# Side-chain substitutions in a minibinder against an SSCRP protein

The target is an SSCRP protein from Sordariomycetes.

Target sequence: MKFGTLAVTVSSLTAVSGSPIEKREVGGVLICTGANATGDCVYKKYELNKCQQLEPPFLANASTFAPDGDAFACYPRVMDCGGICTSPTGCTFGQVDFGYEHKFNLSAIQWNTLIRSFDCFEKQA

Starting binder sequence: YEEEYEKYVDEGDMEEFLKMGENMSVEEMMEIFQRVMKRTKDEEKKEKMLDYFMEFLKMKREQ

The predicted pose of the binder on its target:
Amino acid sequence: MKFGTLAVTVSSLTAVSGSPIEKREVGGVLICTGANATGDCVYKKYELNKCQQLEPPFLANASTFAPDGDAFACYPRVMDCGGICTSPTGCTFGQVDFGYEHKFNLSAIQWNTLIRSFDCFEKQA
Amino acid sequence: YEEEYEKYVDEGDMEEFLKMGENMSVEEMMEIFQRVMKRTKDEEKKEKMLDYFMEFLKMKREQ
């Protein structure tokens, strides 16, 4: 006999208004070996506030580094994740965001052979 | 889709460009974009094509 007592699975759909955690905790970045988004490319949504290690073919070989939105910015770095900054000119050339002038041509600032890692952070208003 | 990419960029019709991209993956649009970029010689048009591609990425991120 099929008289399973139906444990009422309470479908408590939690009202999820104001739960933008996923959207705020990732940042999409286009990384290419060539300038102007040429060559090998990868596009991923990267976790914010976490070091991201570049892998071949992109390791020390990225000429395009382009965040996909205005809500976050990234800091490309010359050392691997966990590395110590010893560069006399700094270990990042600065903030890269959606509007960064050289995001499609890092050779213009001579960084196209230097980036080994990066991390991204939500922008402060 | 390559011809449509070029058409929307030439016309300055960002709305229709993004509408075309709503049903496309990032990988699909990137392939189209790279093909159009390879055959485009005008540097000003290449900059617009890059701008349009980045707006597509922004749209996909925000969705």
């Amino acid at each position: 006999m099929k008289f399973g007592t139906l444990a009422v699975t309470v479908s408590s759909l939690t009202a999820v208004s104001g739960s933008p955690i996923e959207k705020r905790e990732v940042g999409g970045v286009l990384i290419c070996t060539g300038a102007n988004a040429t060559g090998d490319c990868v596009y991923k949504k990267y976790e914010l506030n976490k070091c991201q290690q570049l892998e071949p073919p992109f390791l020390a070989n990225a000429s395009t580094f382009a965040p996909d939105g205005d809500a976050f910015a990234c800091y490309p770095r010359v050392m691997d994740c966990g590395g110590i900054c010893t560069s006399p000119t700094g270990c990042t050339f600065g903030q890269v965001d959606f509007g960064y002038e050289h995001k499609f041509n890092l050779s213009a600032i001579q960084w196209n052979t230097l980036i080994r890692s990066f991390d991204c952070f939500e922008k402060q208003a | 889709y390559e011809e449509e990419y070029e058409k929307y960029v030439d016309e300055g019709d960002m709305e229709e460009f993004l509408k075309m991209g709503e049903n496309m993956s990032v990988e699909e649009m990137m392939e189209i974009f790279q093909r159009v970029m390879k055959r485009t010689k005008d540097e000003e048009k290449k900059e617009k094509m890059l701008d349009y591609f980045m707006e597509f990425l922004k749209m996909k991120r925000e969705q």

All structures and binding outcomes described here are computed, not measured.

## Helices 3 and 4 against target L30, Y43 and D68

Round 1 changes the binder from E to D at position 55 and L to M at position 57, and predicted binding gets much worse. In the starting design, binder L57 on helix 4 rests against target L30 and Y43, while E55 only grazes target F98. The variant cannot be placed reliably on the target. Position 57 is the likelier cause, given its contacts, but neither substitution is tested alone.

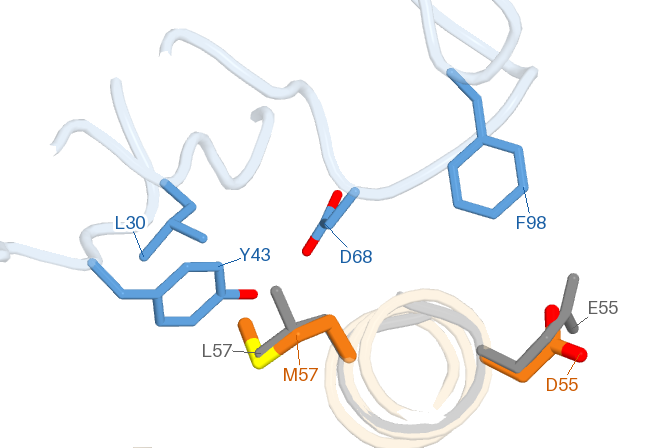
L to M at position 57 and E to D at position 55 are overlaid on the earlier pose, with old side chains gray, new ones orange, and target L30, Y43, D68 and F98 blue. The close-ups each come from a single predicted structure, whose polar contacts are dashed; some don't hold up in repeat predictions, and the text doesn't count them.

After M to L at position 30 in round 2, the binder is expected to bind about as before. The methionine, on helix 3, touches target L30 and C41, whereas the shorter leucine reaches only C41. The lost contact appears dispensable, and the starting design remains the incumbent.

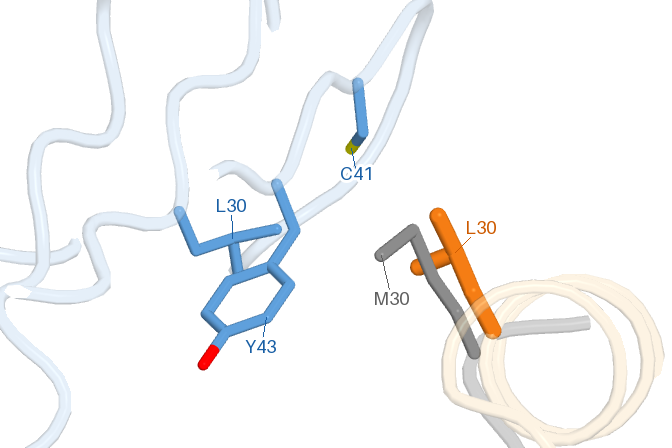
M to L at position 30 is shown with target L30, C41 and Y43.

In round 3, M to L at position 30 with K to R at position 58 seems to enhance predicted affinity, and both are carried forward. Since the leucine alone is neutral, the gain points to the arginine. Binder K58 forms a salt bridge with target D70 and touches F98; R58 instead lies against target D68 and hydrogen-bonds to its backbone, a role suited to arginine's broad, donor-rich tip. Binder L57 also gains a backbone hydrogen bond to target Y43, while M54 loses contact with target F98.

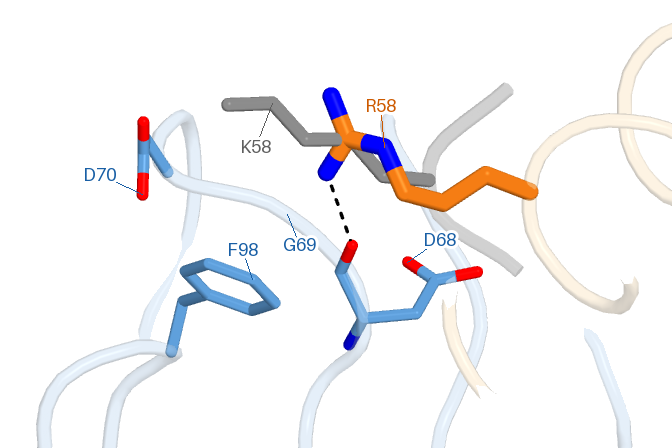
K to R at position 58 is shown with target D68, G69, D70 and F98.

The round 4 sequence, containing L to W at position 50 and L to V at position 57, is predicted to bind far more loosely. In the incumbent, L50 sits against target N36 and F104, and L57 against target L30 and Y43. No dependable pose emerges for the variant. Tryptophan may be too bulky or valine too short, but the effects cannot be separated.

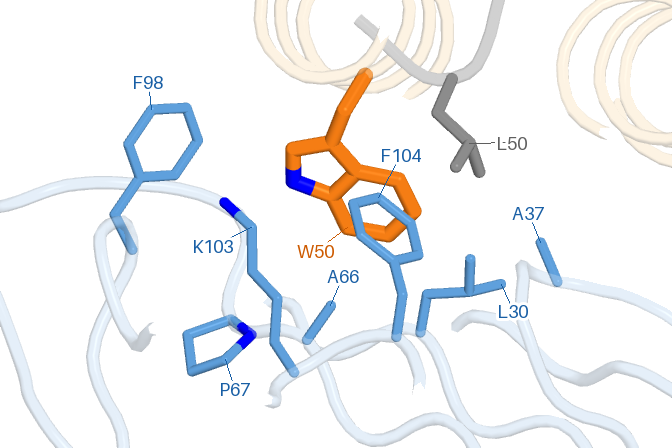
L to W at position 50 is shown with target residues including L30, A37, F98 and F104.

## Helix 1, helix 3 and the target loop from N36 to G39

Round 5 concerns Y to V at position 5, which leaves predicted binding essentially unchanged and is not kept. Neither residue at this helix 1 site makes lasting contact with the target. Binder F33 loses its contact with target A37, at no evident cost.

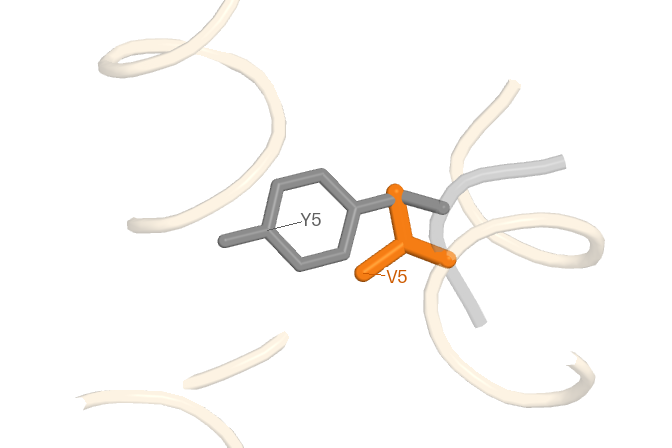
Y to V at position 5 is shown, with no target residue close enough to draw.

With Q to M at position 34 and R to K at position 58 in round 6, predicted binding gets much worse. Binder Q34 lies against target T38 and hydrogen-bonds to the backbone of A37 and G39, while R58 bonds to target D68; the variant has no reliable pose. It differs from the well-tolerated round 2 sequence only at position 34, which implicates the methionine, probably because it cannot replace the amide's hydrogen bonds.

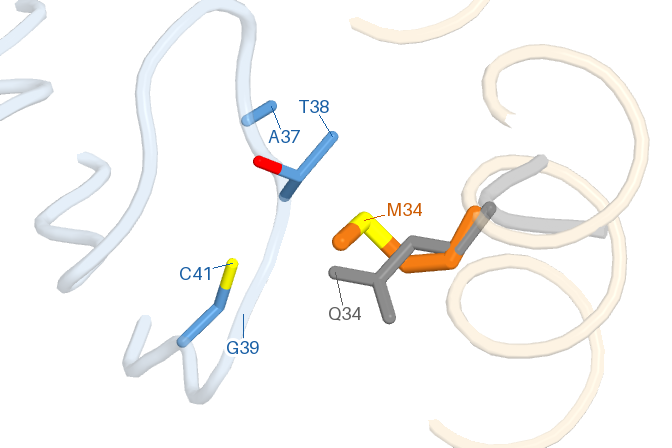
Q to M at position 34 is overlaid on the earlier pose beside target A37, T38, G39 and C41.

After F to H at position 33 in round 7, the binder is expected to bind more tightly, and it becomes the incumbent. Histidine retains phenylalanine's contact with target A37 and adds a hydrogen bond to the backbone of N36. One helical turn along, binder M37 now meets target N36 and T38. A polar ring seems to suit this loop, whose backbone offers hydrogen-bonding partners.

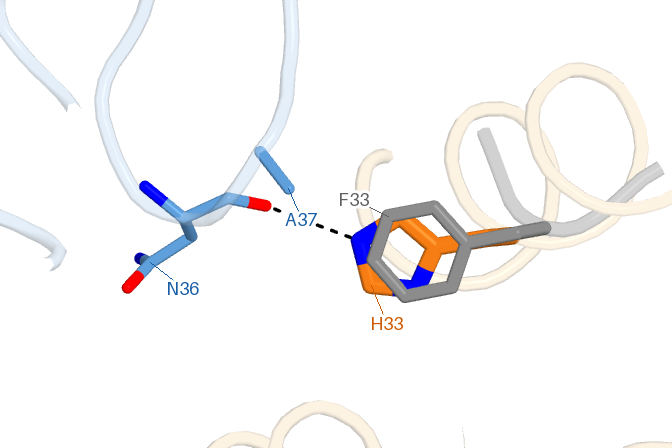
F to H at position 33 is shown with target N36 and A37.

## Binder position 53 and the N terminus

In round 8, F to L at position 53 seems to leave predicted affinity intact. Binder F53 leans on target L30, whereas the smaller leucine only brushes target L30 and A37. The ring's contact apparently contributes little, and the incumbent stands.

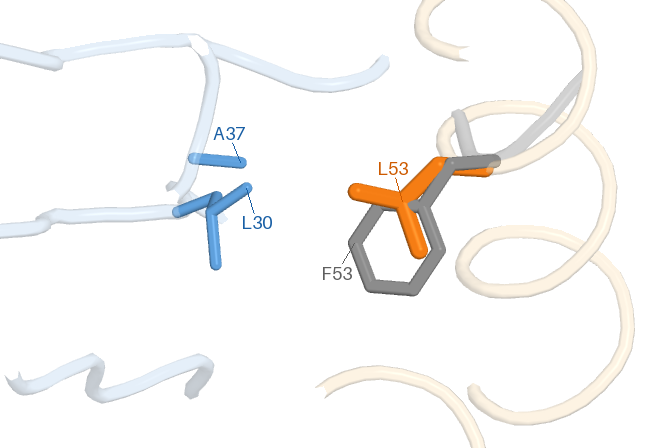
F to L at position 53 is shown with target L30 and A37.

The round 9 sequence, containing Y to P at position 1, is predicted to bind more tightly and becomes the incumbent. Neither residue engages the target consistently from this terminal loop, so the contacts do not explain the gain.

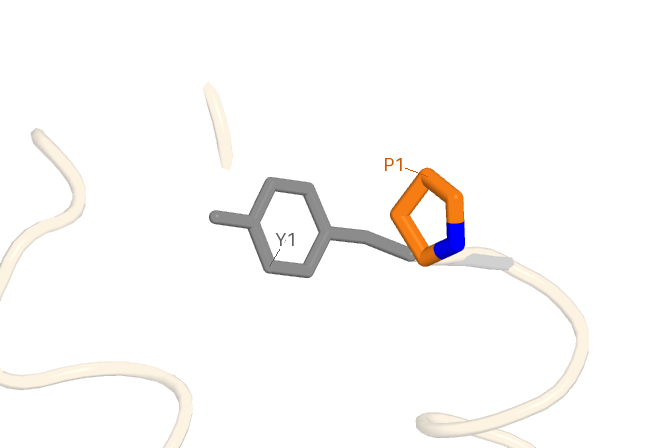
Y to P at position 1 is shown, with no target residue near enough to include.

## The end of helix 4 and the contact at target T38

Round 10 pairs L to E at position 57 with R to L at position 61, which severely hurts predicted binding. In the incumbent, R61 lies along target G27, K45 and D68 and forms a salt bridge with D68. The variant's placement is uncertain. Leucine cannot make that bridge, and glutamate brings a charge to the nonpolar patch at target L30 and Y43; either could be responsible.

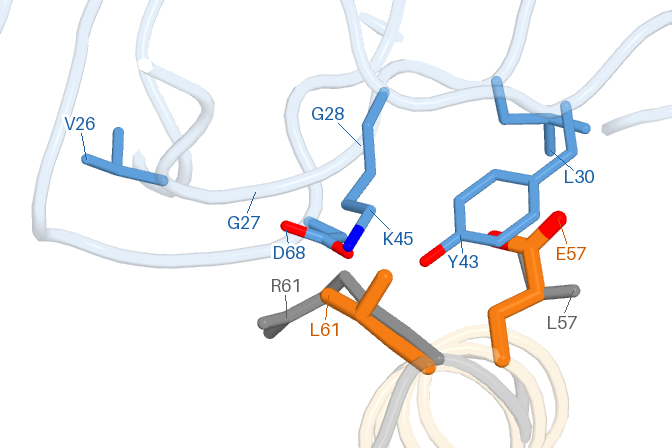
R to L at position 61 and L to E at position 57 are overlaid on the earlier pose near target G27, L30, Y43, K45 and D68.

With R to Y at position 61 in round 11, modelled binding gets much worse. Tyrosine contacts target Y43 and K45 but gives up G27 and the salt bridge to D68. Binder L57 also loses its hydrogen bond to target Y43, although R58 gains contact with target F98. Aromatic packing appears to be a poor exchange for the charge pair.

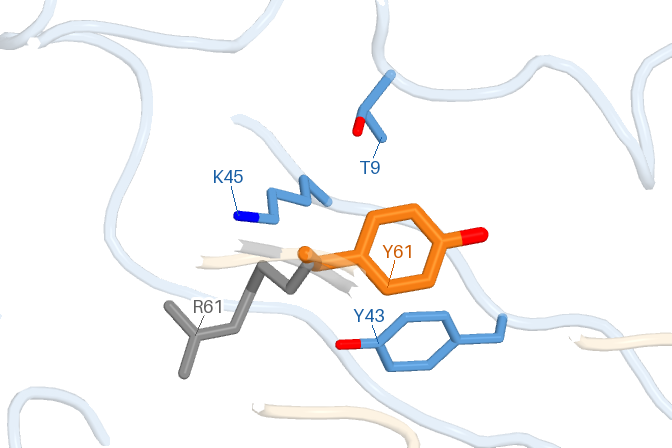
R to Y at position 61 is shown with target T9, Y43 and K45, the old binder overlaid on the new pose.

After M to S at position 37 in round 12, the binder is expected to bind far more loosely. Methionine extends from helix 3 to cover target N36 and T38, which serine scarcely reaches. Although these target residues are polar, length and packing surface seem to matter more here than a hydroxyl group.

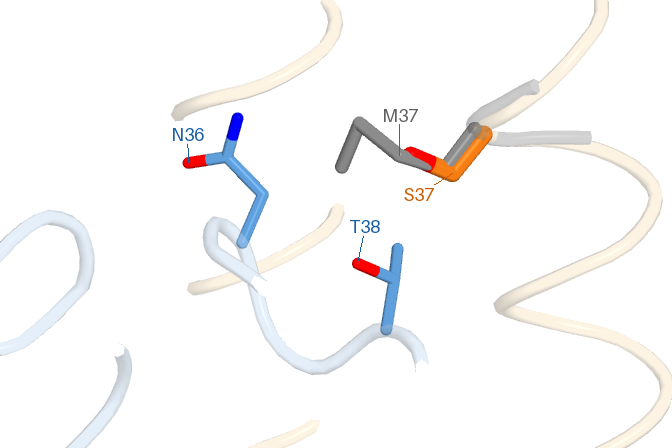
M to S at position 37 is shown with target N36 and T38.

## The nonpolar face of helix 4

In round 13, L to I at position 57 seems to diminish predicted affinity. Isoleucine still touches target Y43 but loses both the backbone hydrogen bond to it and the contact with target L30. Binder R58 moves from target D68 to F98, while R61 leaves target G27 and bonds to the D68 backbone. The two side chains are isomers, so the penalty probably reflects isoleucine's branching nearer the backbone.

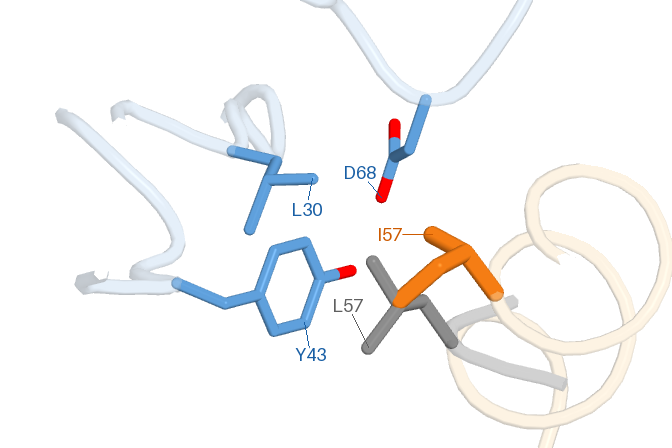
L to I at position 57 is shown with target L30, Y43 and D68.

The round 14 sequence, containing Y to F at position 52 and F to L at position 53, is predicted to bind more tightly, and both substitutions are kept. Position 52 has no persistent target contact before or after, and L53 again trades packing against target L30 for a glancing approach to L30 and A37. Binder R61 gains contact with target Y43. The neutral result in round 8 suggests that F52 or the combination matters, but F52 is never tested alone and the incumbent has since gained P1.

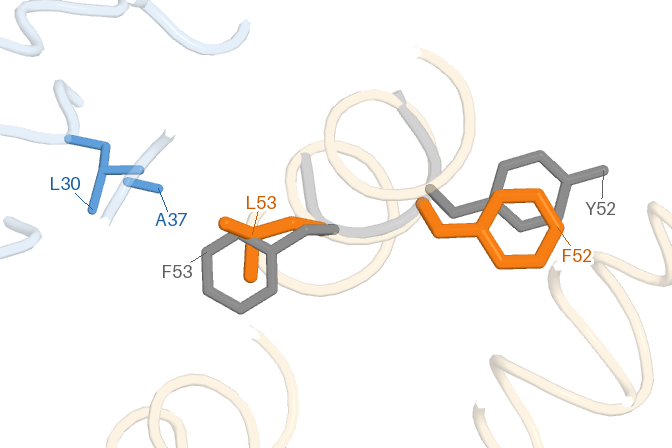
F to L at position 53 and Y to F at position 52 are shown with target L30 and A37.

Round 15 turns to M to W at position 54, which greatly hurts predicted binding. Methionine fits against target A66, D68 and F104, and tryptophan adds target L30, P67 and F98. Elsewhere, however, binder L30 loses target C41, binder L57 loses target L30, and Q34 loses its hydrogen bond to target A37. The large ring may prop the surfaces apart, gaining local contacts at the expense of both helices.

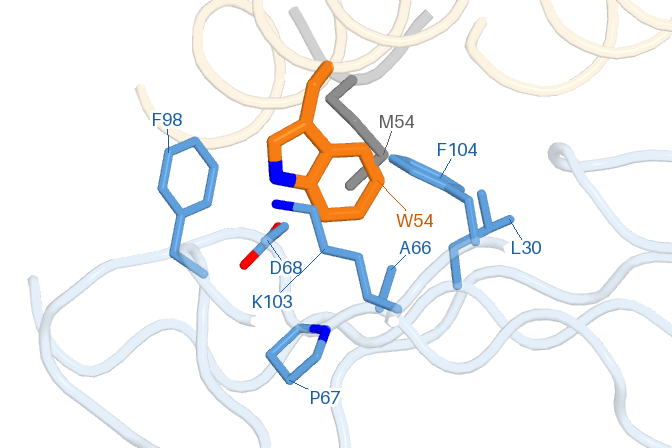
M to W at position 54 is shown with target residues including L30, A66, D68, F98 and F104.

With M to K at position 54 and R to K at position 61 in round 16, computed binding gets much worse. K54 abandons methionine's partners for target F98 and lies near the like charge of target K103. K61 keeps only a contact with target D68, without the salt bridge. The binder shifts, losing its contact with target C41 and the hydrogen bonds made by L57 and R58. Charge repulsion and the lost bridge may both contribute.

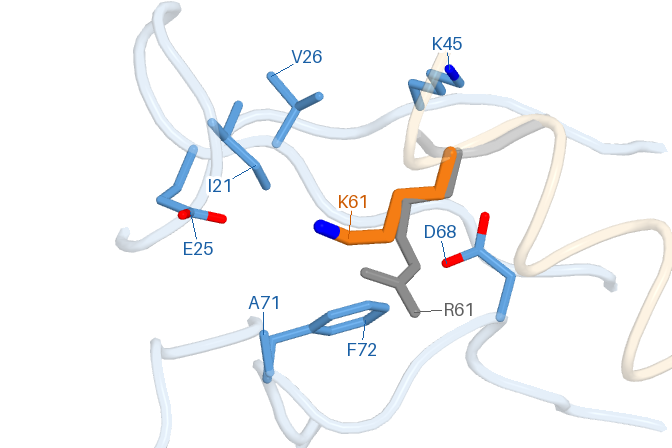
R to K at position 61 is shown with target residues including E25, V26, K45 and D68, the old binder overlaid on the new pose.

After L to A at position 57 in round 17, the binder is expected to bind far more loosely. Alanine preserves the contact and backbone hydrogen bond with target Y43 but cannot reach target L30. A new contact between binder V26 and target Y43 does not compensate, suggesting that leucine's nonpolar bulk is needed.

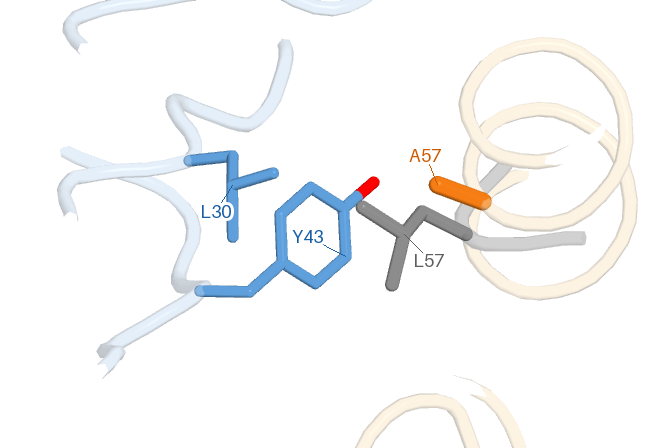
L to A at position 57 is shown with target L30 and Y43.

In round 18, L to D at position 57 seems to diminish predicted affinity sharply. The variant yields no trustworthy pose. Aspartate is short, charged and unfavorable in helices, all plausible handicaps where leucine covers target L30 and Y43.

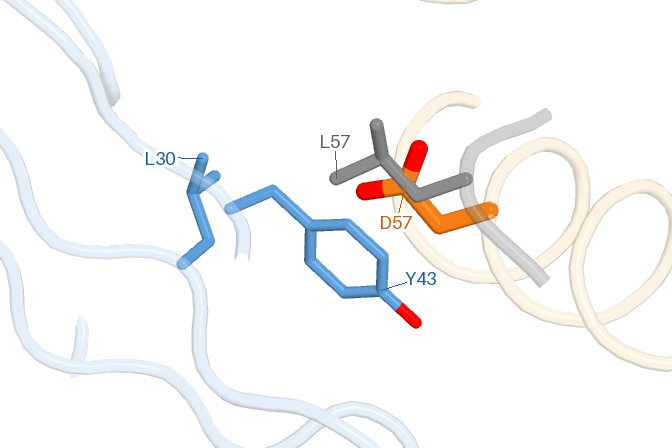
L to D at position 57 is shown with target L30 and Y43.

## The whole interface

The best design is the round 14 incumbent, which has a confidently modelled interface and is predicted to bind far better than the start. It carries Y to P at position 1, M to L at 30, F to H at 33, Y to F at 52, F to L at 53 and K to R at 58.

Final binder sequence: PEEEYEKYVDEGDMEEFLKMGENMSVEEMLEIHQRVMKRTKDEEKKEKMLDFLMEFLRMKREQ

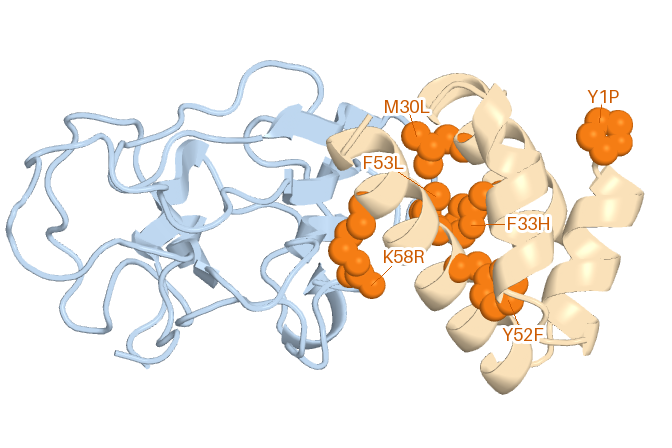
The final complex is shown with the target pale blue, the binder pale orange, and side chains that differ from the start as orange spheres.

On helix 3, the predictions favor H33 and Q34 as hydrogen-bonding partners for the backbone of the target loop from N36 to G39, with a long side chain, M37, packed alongside. On helix 4, they favor leucine at position 57 against target L30 and Y43, and flexible, nonpolar M54 against target A66, D68 and F104, with L50 also touching F104. Arginines at positions 58 and 61 engage the backbone and the charge of target D68, respectively. Binder positions 30 and 53 tolerate leucine, and P1 is favored for reasons the contacts do not reveal.

The predictions disfavor shortening, rebranching or charging position 57, adding bulk at 54, removing the amide at 34, shrinking 37, and giving up the salt bridge at 61. A positive charge at 54 is also suspect, although it is tested only in combination.